Minibinder variants against a Cohnella sliding clamp protein

The starting design is a 67-residue, largely helical minibinder modelled against a mostly loop-built surface of its target, the DNA polymerase III beta sliding clamp C-terminal domain-containing protein from Cohnella. All structures here, and every gain or loss in binding, are computed rather than measured.

Target sequence: MQEKMTKSEILSKFGKLFAAAGGTAGILQGIHYAADGSAVVTNRHYLLRIQGAHSFSHPITLHAKTGQPLEGTYPDTSKIFPTSCASEIRIPRKSLADALLAAQCVEAVATRLNKRVPLARLVVDGGSAYLDIECELPFPIGVSTRISKEAPNSDSRRSLNAGYMATALAVFTAAETDVTIKMNKPIEPIVISNDSGIDVLILPYRVPEQGESA

Starting design: MEEFEDYDIEEVFEKAKKFMKKKGYLDDDEEEIIESFKNGDKNSRYISFIIFISQLMPDEQDEVLKQ

Predicted complex (target, then binder):
Amino acid sequence: MQEKMTKSEILSKFGKLFAAAGGTAGILQGIHYAADGSAVVTNRHYLLRIQGAHSFSHPITLHAKTGQPLEGTYPDTSKIFPTSCASEIRIPRKSLADALLAAQCVEAVATRLNKRVPLARLVVDGGSAYLDIECELPFPIGVSTRISKEAPNSDSRRSLNAGYMATALAVFTAAETDVTIKMNKPIEPIVISNDSGIDVLILPYRVPEQGESA
Amino acid sequence: MEEFEDYDIEEVFEKAKKFMKKKGYLDDDEEEIIESFKNGDKNSRYISFIIFISQLMPDEQDEVLKQ
Repeated sequence: MQEKMTKSEILSKFGKLFAAAGGTAGILQGIHYAADGSAVVTNRHYLLRIQGAHSFSHPITLHAKTGQPLEGTYPDTSKIFPTSCASEIRIPRKSLADALLAAQCVEAVATRLNKRVPLARLVVDGGSAYLDIECELPFPIGVSTRISKEAPNSDSRRSLNAGYMATALAVFTAAETDVTIKMNKPIEPIVISNDSGIDVLILPYRVPEQGESA
Repeated sequence: MEEFEDYDIEEVFEKAKKFMKKKGYLDDDEEEIIESFKNGDKNSRYISFIIFISQLMPDEQDEVLKQ
């Protein structure tokens, strides 16, 4: 049985999944608690931002796994967010569990095909949105799952890390809110947001042209 | 983000640009990012750099850095 989680509980459970790992990552190993009350954590490929996340008296960056203070200046991530939105995919709260399951299934298949990056496509087609996988090597495995019936009546696709999408949908499932996936130009960040001040940003990959398949 | 210092981002950006040209990845959107990197203030240049690099698969990023 799923329990609704507070912003603090979401940070505690999911924050470390967004942080960079390894000794060379430096300050990106941490969650940054900003002066405006927001928290931000990123590994430079995706990012979690929660507004109204804390009431610390001073900004601080704490290691996402150990809670130890980290030295250094956390990057100003505010400008990576697009200032315009060309299209939106909407996932109602009641549909989040199914969308999460779909993303997890796609992630599982994608991970077997490429453990470094579980690559999938976010596809908008005729008012619906899908996550899918197409493999071009000797064992083509195709998986396509619908994550929303509330998308633009247009055609587009973005390649992204399916694990990042699954983690994002898990965050919003825990928050028990409707979400909107906001998109602009194909190479610009994809932003998944609710109305309660939780944002997940995912940097998409360039879609390879035919003949350059990995 | 902290993986790239100012001097490193100039060198890495040029290596990435050469790689993307070789692969046929440069289009009008990429030329816009290149212009923004060339002419932007420090923060805008860094954001352009991150977007430009992060679109490459990890294998491709490794290849760019190996050059």

The binder's Gln55 pairs backbone to backbone with the target's Arg206, and its Met57 and Pro58 rest among the target's Val117, Leu119 and Tyr205. Acidic binder residues form salt bridges with the target's Arg44, Arg116, Lys185 and Arg206. Each variant is built on and compared with the parent sequence, meaning the best design up to that point.

With M57L+Q61E in place, the binder is predicted to underperform the parent sequence. In the parent, Met57 lies against the target's Val117, Leu119 and Tyr205, while Gln61 only grazes its Arg44 and His45. Leucine keeps position 57 hydrophobic, and glutamate adds a charge at the rim. The variant has no reliable placement on the target, so the effects cannot be separated.

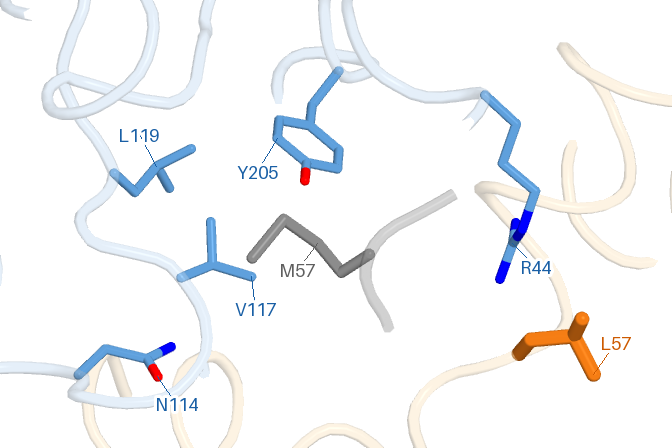
M57L laid onto the parent's pose near the target's Val117, Leu119 and Tyr205, with the old side chain gray, the new one orange and target residues blue. Each close-up shows one of several predicted models, with close polar atoms joined by dashes; some don't hold up in repeat predictions, and the text doesn't count them.

If the binder is given E30L+I47M+I50K, it will likely bind the target less well. Leucine cannot keep Glu30's salt bridge to the target's Arg206. Methionine replaces an isoleucine that sits on the target's Ile80, and lysine brings a charge near its Leu203. Either change in charge could contribute, though no bound arrangement emerges clearly.

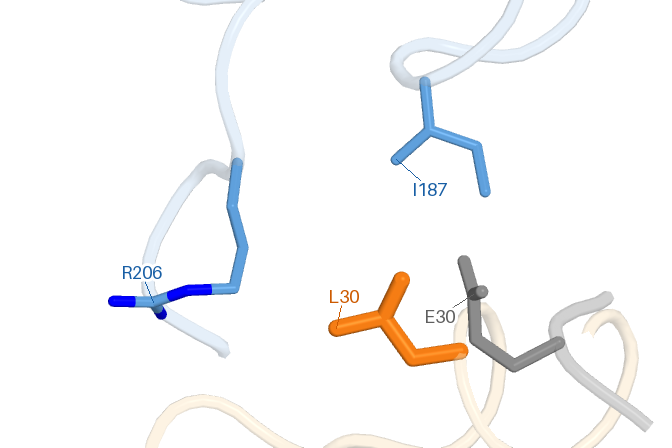
E30L beside the target's Ile187 and Arg206.

For K23P+E32M+L56K, predicted binding goes down. The binder's Glu32 pairs with the target's Lys185, which methionine cannot do. Lys23 has no lasting contact, but proline may disturb its helix, and Leu56 only brushes the target's Tyr205. With the variant's position uncertain, damage to the fold and loss of the charge pair are both plausible.

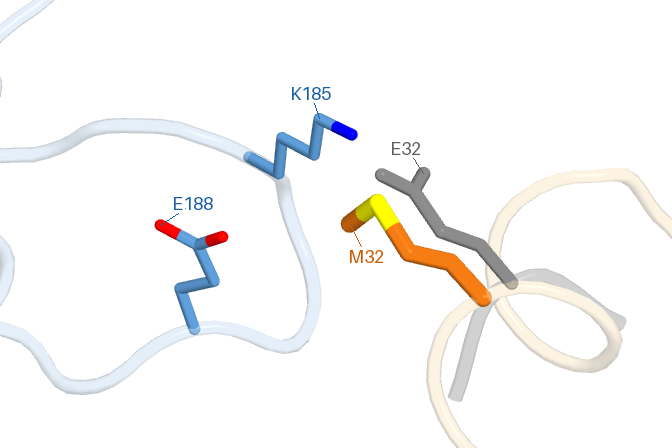
E32M laid onto the parent's pose near the target's Lys185 and Glu188.

In the calculations, E32D+I51N+D62F appears to compromise binding. Aspartate shortens the side chain reaching the target's Lys185, asparagine puts a polar group near its Ile187, and phenylalanine removes the charge that meets its Arg116. No dependable complex results, and any of these could be responsible.

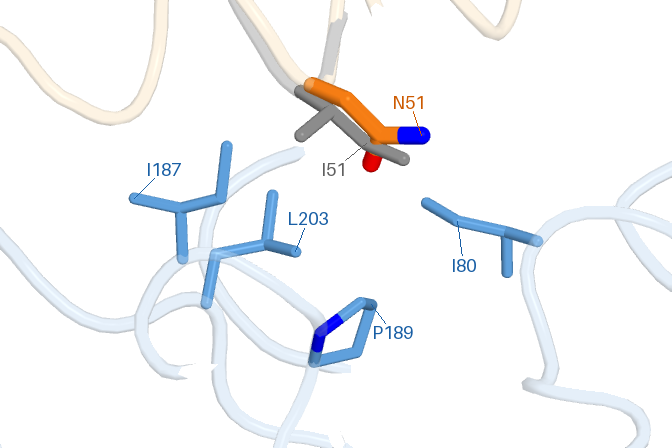
I51N laid onto the parent's pose among the target's Ile80, Ile187, Pro189 and Leu203.

M1L+Y25L+M57L has a predicted affinity greatly improved over the parent sequence. Tyr25 touched only the target's Arg206, whereas Leu25 lies along Arg206, Val207 and Pro208, although it lacks the earlier backbone hydrogen bond. The binder's Lys23 now hydrogen bonds to the Arg206 backbone and leans on Pro208. Leu57 keeps the target's Leu119 and Tyr205 but leaves Val117, and Leu1 gives up methionine's contacts with the target's Leu28 and Pro75.

A compact aliphatic residue at 25 may fit this partly nonpolar stretch better than a ring, though no replacement is tested alone. M57L has now appeared in both a loss and a gain, so its company matters. All three replacements carry forward into the new parent sequence.

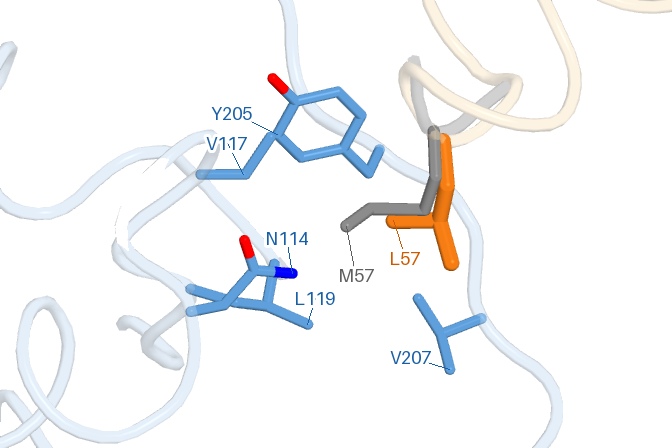
M57L among the target's Val117, Leu119, Tyr205 and Val207.

The computed affinity of the F4L+S44D variant comes out far behind the parent sequence. Asp44 of the binder gains a salt bridge to the target's Lys79, and Leu1 gains a backbone hydrogen bond to the target's Arg44. However, Leu4 loses phenylalanine's packing on that arginine, Glu3 loses its salt bridge to it, and Leu25 leaves the target's Val207. The new bonds apparently do not make up for these losses.

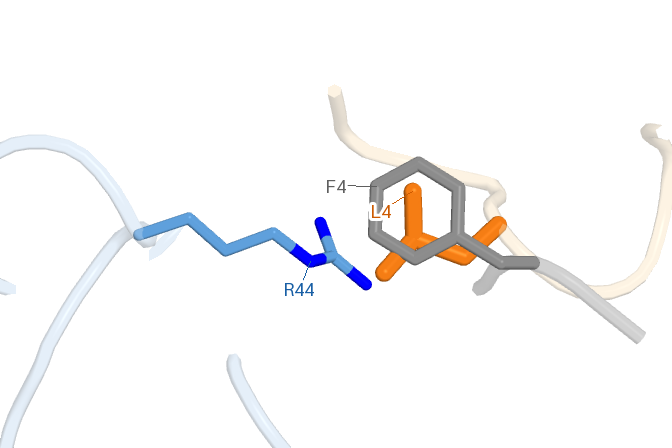
F4L near the target's Arg44.

With I47V+I53V+D62E in place, the binder is expected to fall well short of the parent sequence. Valine trims Ile47, which rests on the target's Ile80, and Ile53, which has no regular target contact. Glutamate lengthens the partner of the target's Arg116. These conservative changes leave no convincing docked structure, and the contacts do not explain so large a drop.

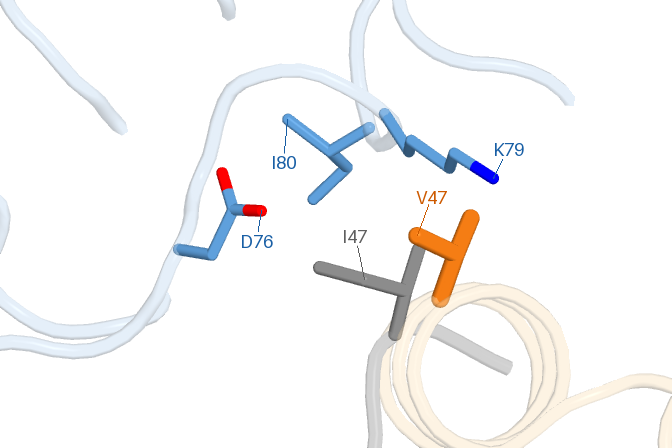
I47V near the target's Asp76, Lys79 and Ile80.

Given L25W+E30D, the binder will likely bind much less well. Tryptophan puts a large ring system where Leu25 follows the target's Arg206, Val207 and Pro208. Aspartate keeps the charge of Glu30, which bridges to Arg206 and touches the target's Ile187, but has less reach. Crowding at 25 is one possibility, although the variant cannot be placed with confidence.

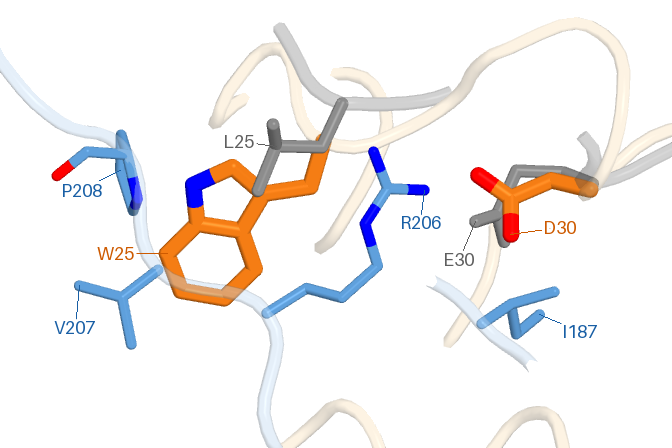
L25W+E30D laid onto the parent's pose beside the target's Ile187, Arg206, Val207 and Pro208.

For Q55E+L57E, modelled binding drops sharply. Gln55 sits against the target's Ile187 and Arg206 and pairs with the latter's backbone, while Leu57 covers the target's Leu119 and Tyr205. The variant finds no settled binding mode. Burying carboxylates in this partly hydrophobic centre is probably costly, even with an arginine nearby.

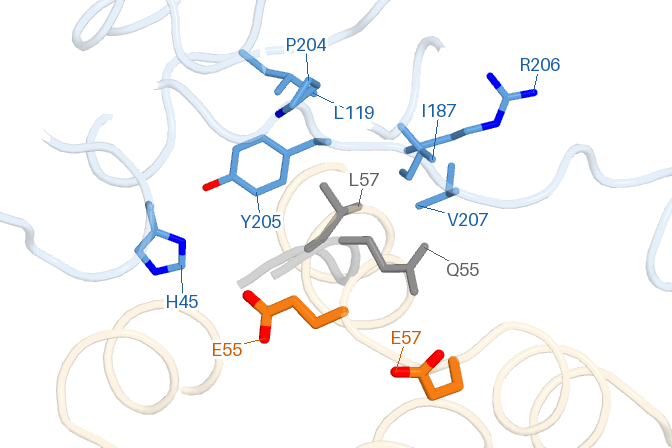
Q55E+L57E near the target's Leu119, Ile187, Tyr205 and Arg206.

By prediction, M20F+E30D appears to boost binding. Phe20 lies against the target's Arg206 as methionine did, and an aromatic face is a good partner for arginine. Asp30 keeps the salt bridge to Arg206 but no longer touches the target's Ile187. The binder's Asn43 now meets the target's Asp76, and its Ser54 and Gln55 gain hydrogen bonds to the target backbone at Arg44 and Ile187, respectively. Meanwhile, the binder's Lys23 loses its contacts and Asp27 leaves Arg206.

The gain may come from this wider reseating, and neither replacement can claim it alone. Aspartate at 30 is evidently acceptable here, which casts more suspicion on tryptophan in L25W+E30D. Both replacements join the parent sequence.

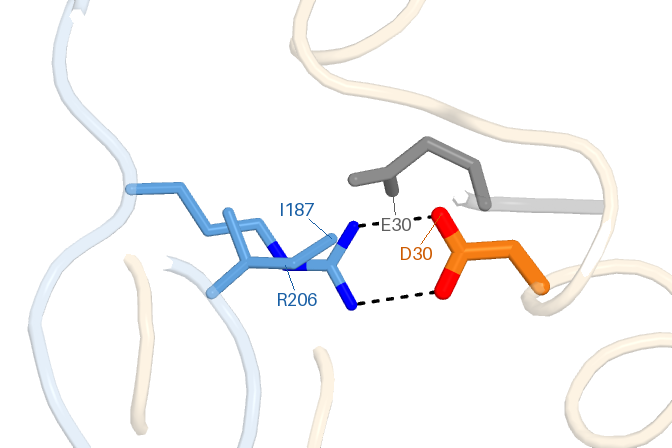
E30D beside the target's Ile187 and Arg206.

E3Q+D29Y has an expected affinity greatly diminished versus the parent sequence. Glu3 forms a salt bridge with the target's Arg44, and Asp29 with its Lys185. Tyrosine would relieve the like-charge approach of Asp29 to the target's Glu188, but the replacements neutralise both acids. Losing these pairings may be why no clear complex is obtained.

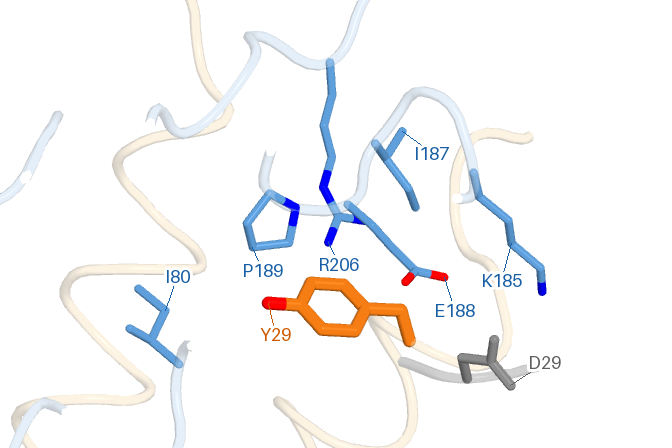
D29Y laid onto the parent's pose near the target's Lys185, Ile187 and Glu188.

The predicted affinity of the L25W+I47V variant comes out far below that of the parent sequence. In this parent, Leu25 hydrogen bonds through its backbone to the target's Arg206 and lies against Arg206 and Val207, while Ile47 rests on the target's Thr77. Extra bulk at 25 or reduced packing at 47 could each unsettle the fit, and the variant's placement is unresolved.

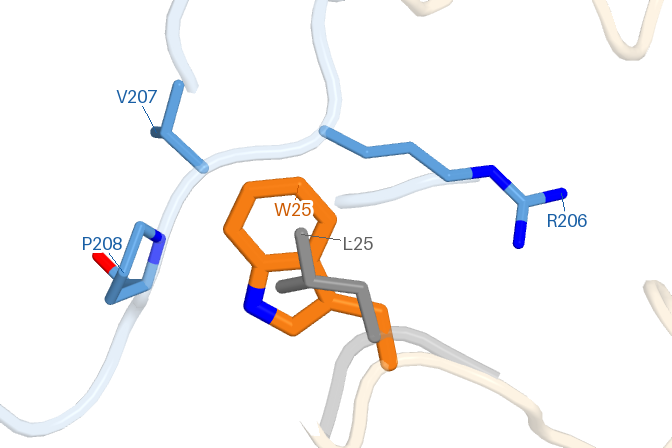
L25W laid onto the parent's pose along the target's Arg206, Val207 and Pro208.

With L25W+D62E in place, the modelled binder performs far below the parent sequence and has no trustworthy pose. Glutamate preserves the charge facing the target's Arg116, so tryptophan beside the target's Arg206 and Val207 is the more drastic change. Both replacements, however, have featured in earlier losses.

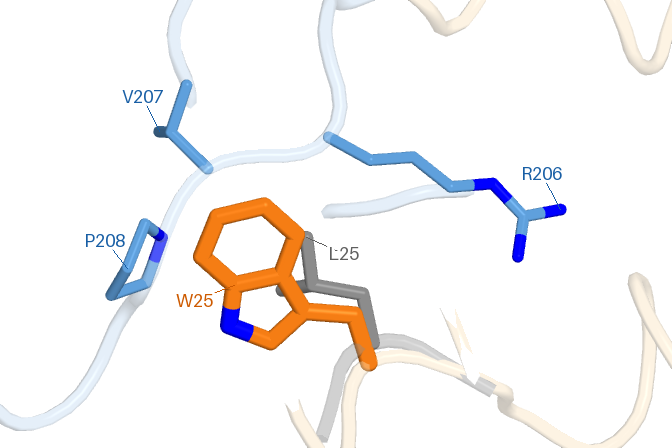
L25W laid onto the parent's pose beside the target's Arg206, Val207 and Pro208.

If the binder is given F4L+Q61E, it will likely bind far more weakly. In this parent, Phe4 has no persistent target contact and Gln61 only skims the target's His45. The contacts therefore do not account for the loss, or for the absence of a well-defined complex.

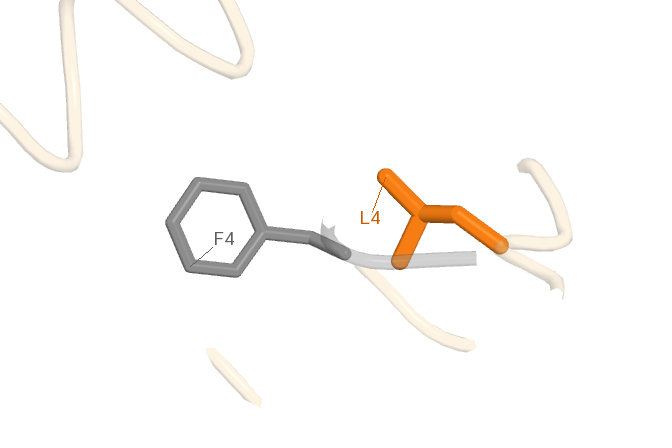
F4L laid onto the parent's pose, with no target residue close enough to be drawn.

For F4L+N43D+D62E, computed binding falls steeply. Asn43 hydrogen bonds to the backbone of the target's Asp76, whereas aspartate loses that bond and sets one negative charge beside another. The binder's Gln55 also loses its hydrogen bond to the target's Pro204 backbone. Glu62 still bridges to the target's Arg116, Leu4 touches its Arg44, and the binder's Asp41 gains a salt bridge to its Lys79. Repulsion at Asp76 is a reasonable suspect, though not an isolated one.

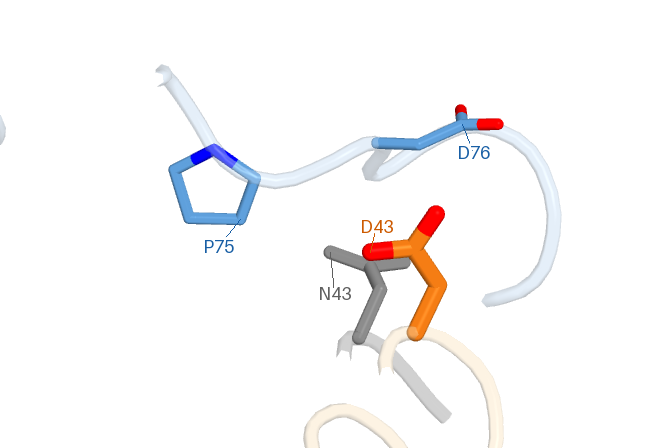
N43D beside the target's Pro75 and Asp76.

In the modelling, F4L+L25W appears to compromise binding severely. Phe4 has no consistent target partner, while tryptophan again replaces the leucine lying against the target's Arg206 and Val207. No credible bound structure is found. Every variant carrying either replacement fares badly, but neither is tried alone.

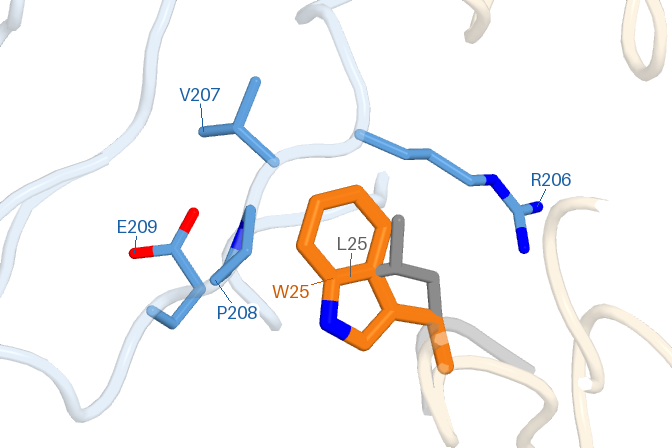
L25W laid onto the parent's pose near the target's Arg206, Val207, Pro208 and Glu209.

The best design overall is M1L+M20F+Y25L+E30D+M57L. It is predicted to bind far better than the starting design, with a confidently modelled interface.

Final design: LEEFEDYDIEEVFEKAKKFFKKKGLLDDDDEEIIESFKNGDKNSRYISFIIFISQLLPDEQDEVLKQ

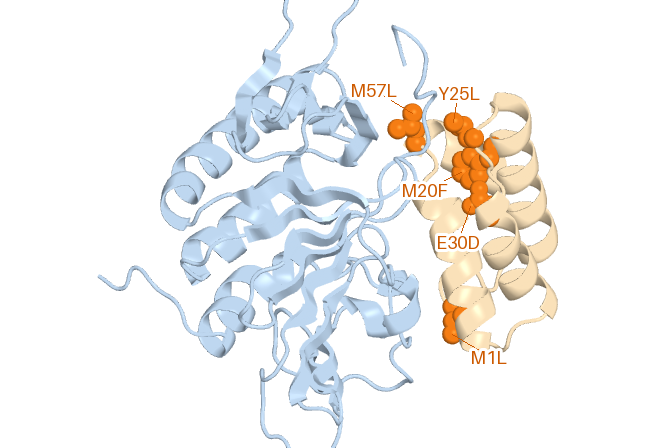
The whole final complex, with the target pale blue, the binder pale orange and side chains that differ from the start shown as orange spheres.

The predictions favor a binder that surrounds the target's Arg206, with an aromatic ring at 20, leucine at 25, an acid at 30 and a neutral glutamine at 55 that hydrogen bonds to the target backbone. Hydrophobic Leu57 and Pro58 cover the target's Val117, Leu119, Tyr205 and Val207, while isoleucines at 47, 50 and 51 rest on its Thr77, Arg44 and Ile80, respectively. Around this centre, they favor acids at 3 for the target's Arg44, at 27 and 29 for its Lys185, and at 59 and 62 for its Arg116, with a neutral hydrogen-bond donor at 43 facing its Asp76.

They disfavor tryptophan at 25, added negative charge at 43, 55 or 57, and removal of the acids that meet the target's basic residues. F4L, I47V, Q61E and D62E also appear only in predicted losses, despite looking mild. Since every variant combines replacements, these preferences are inferences from groups of changes.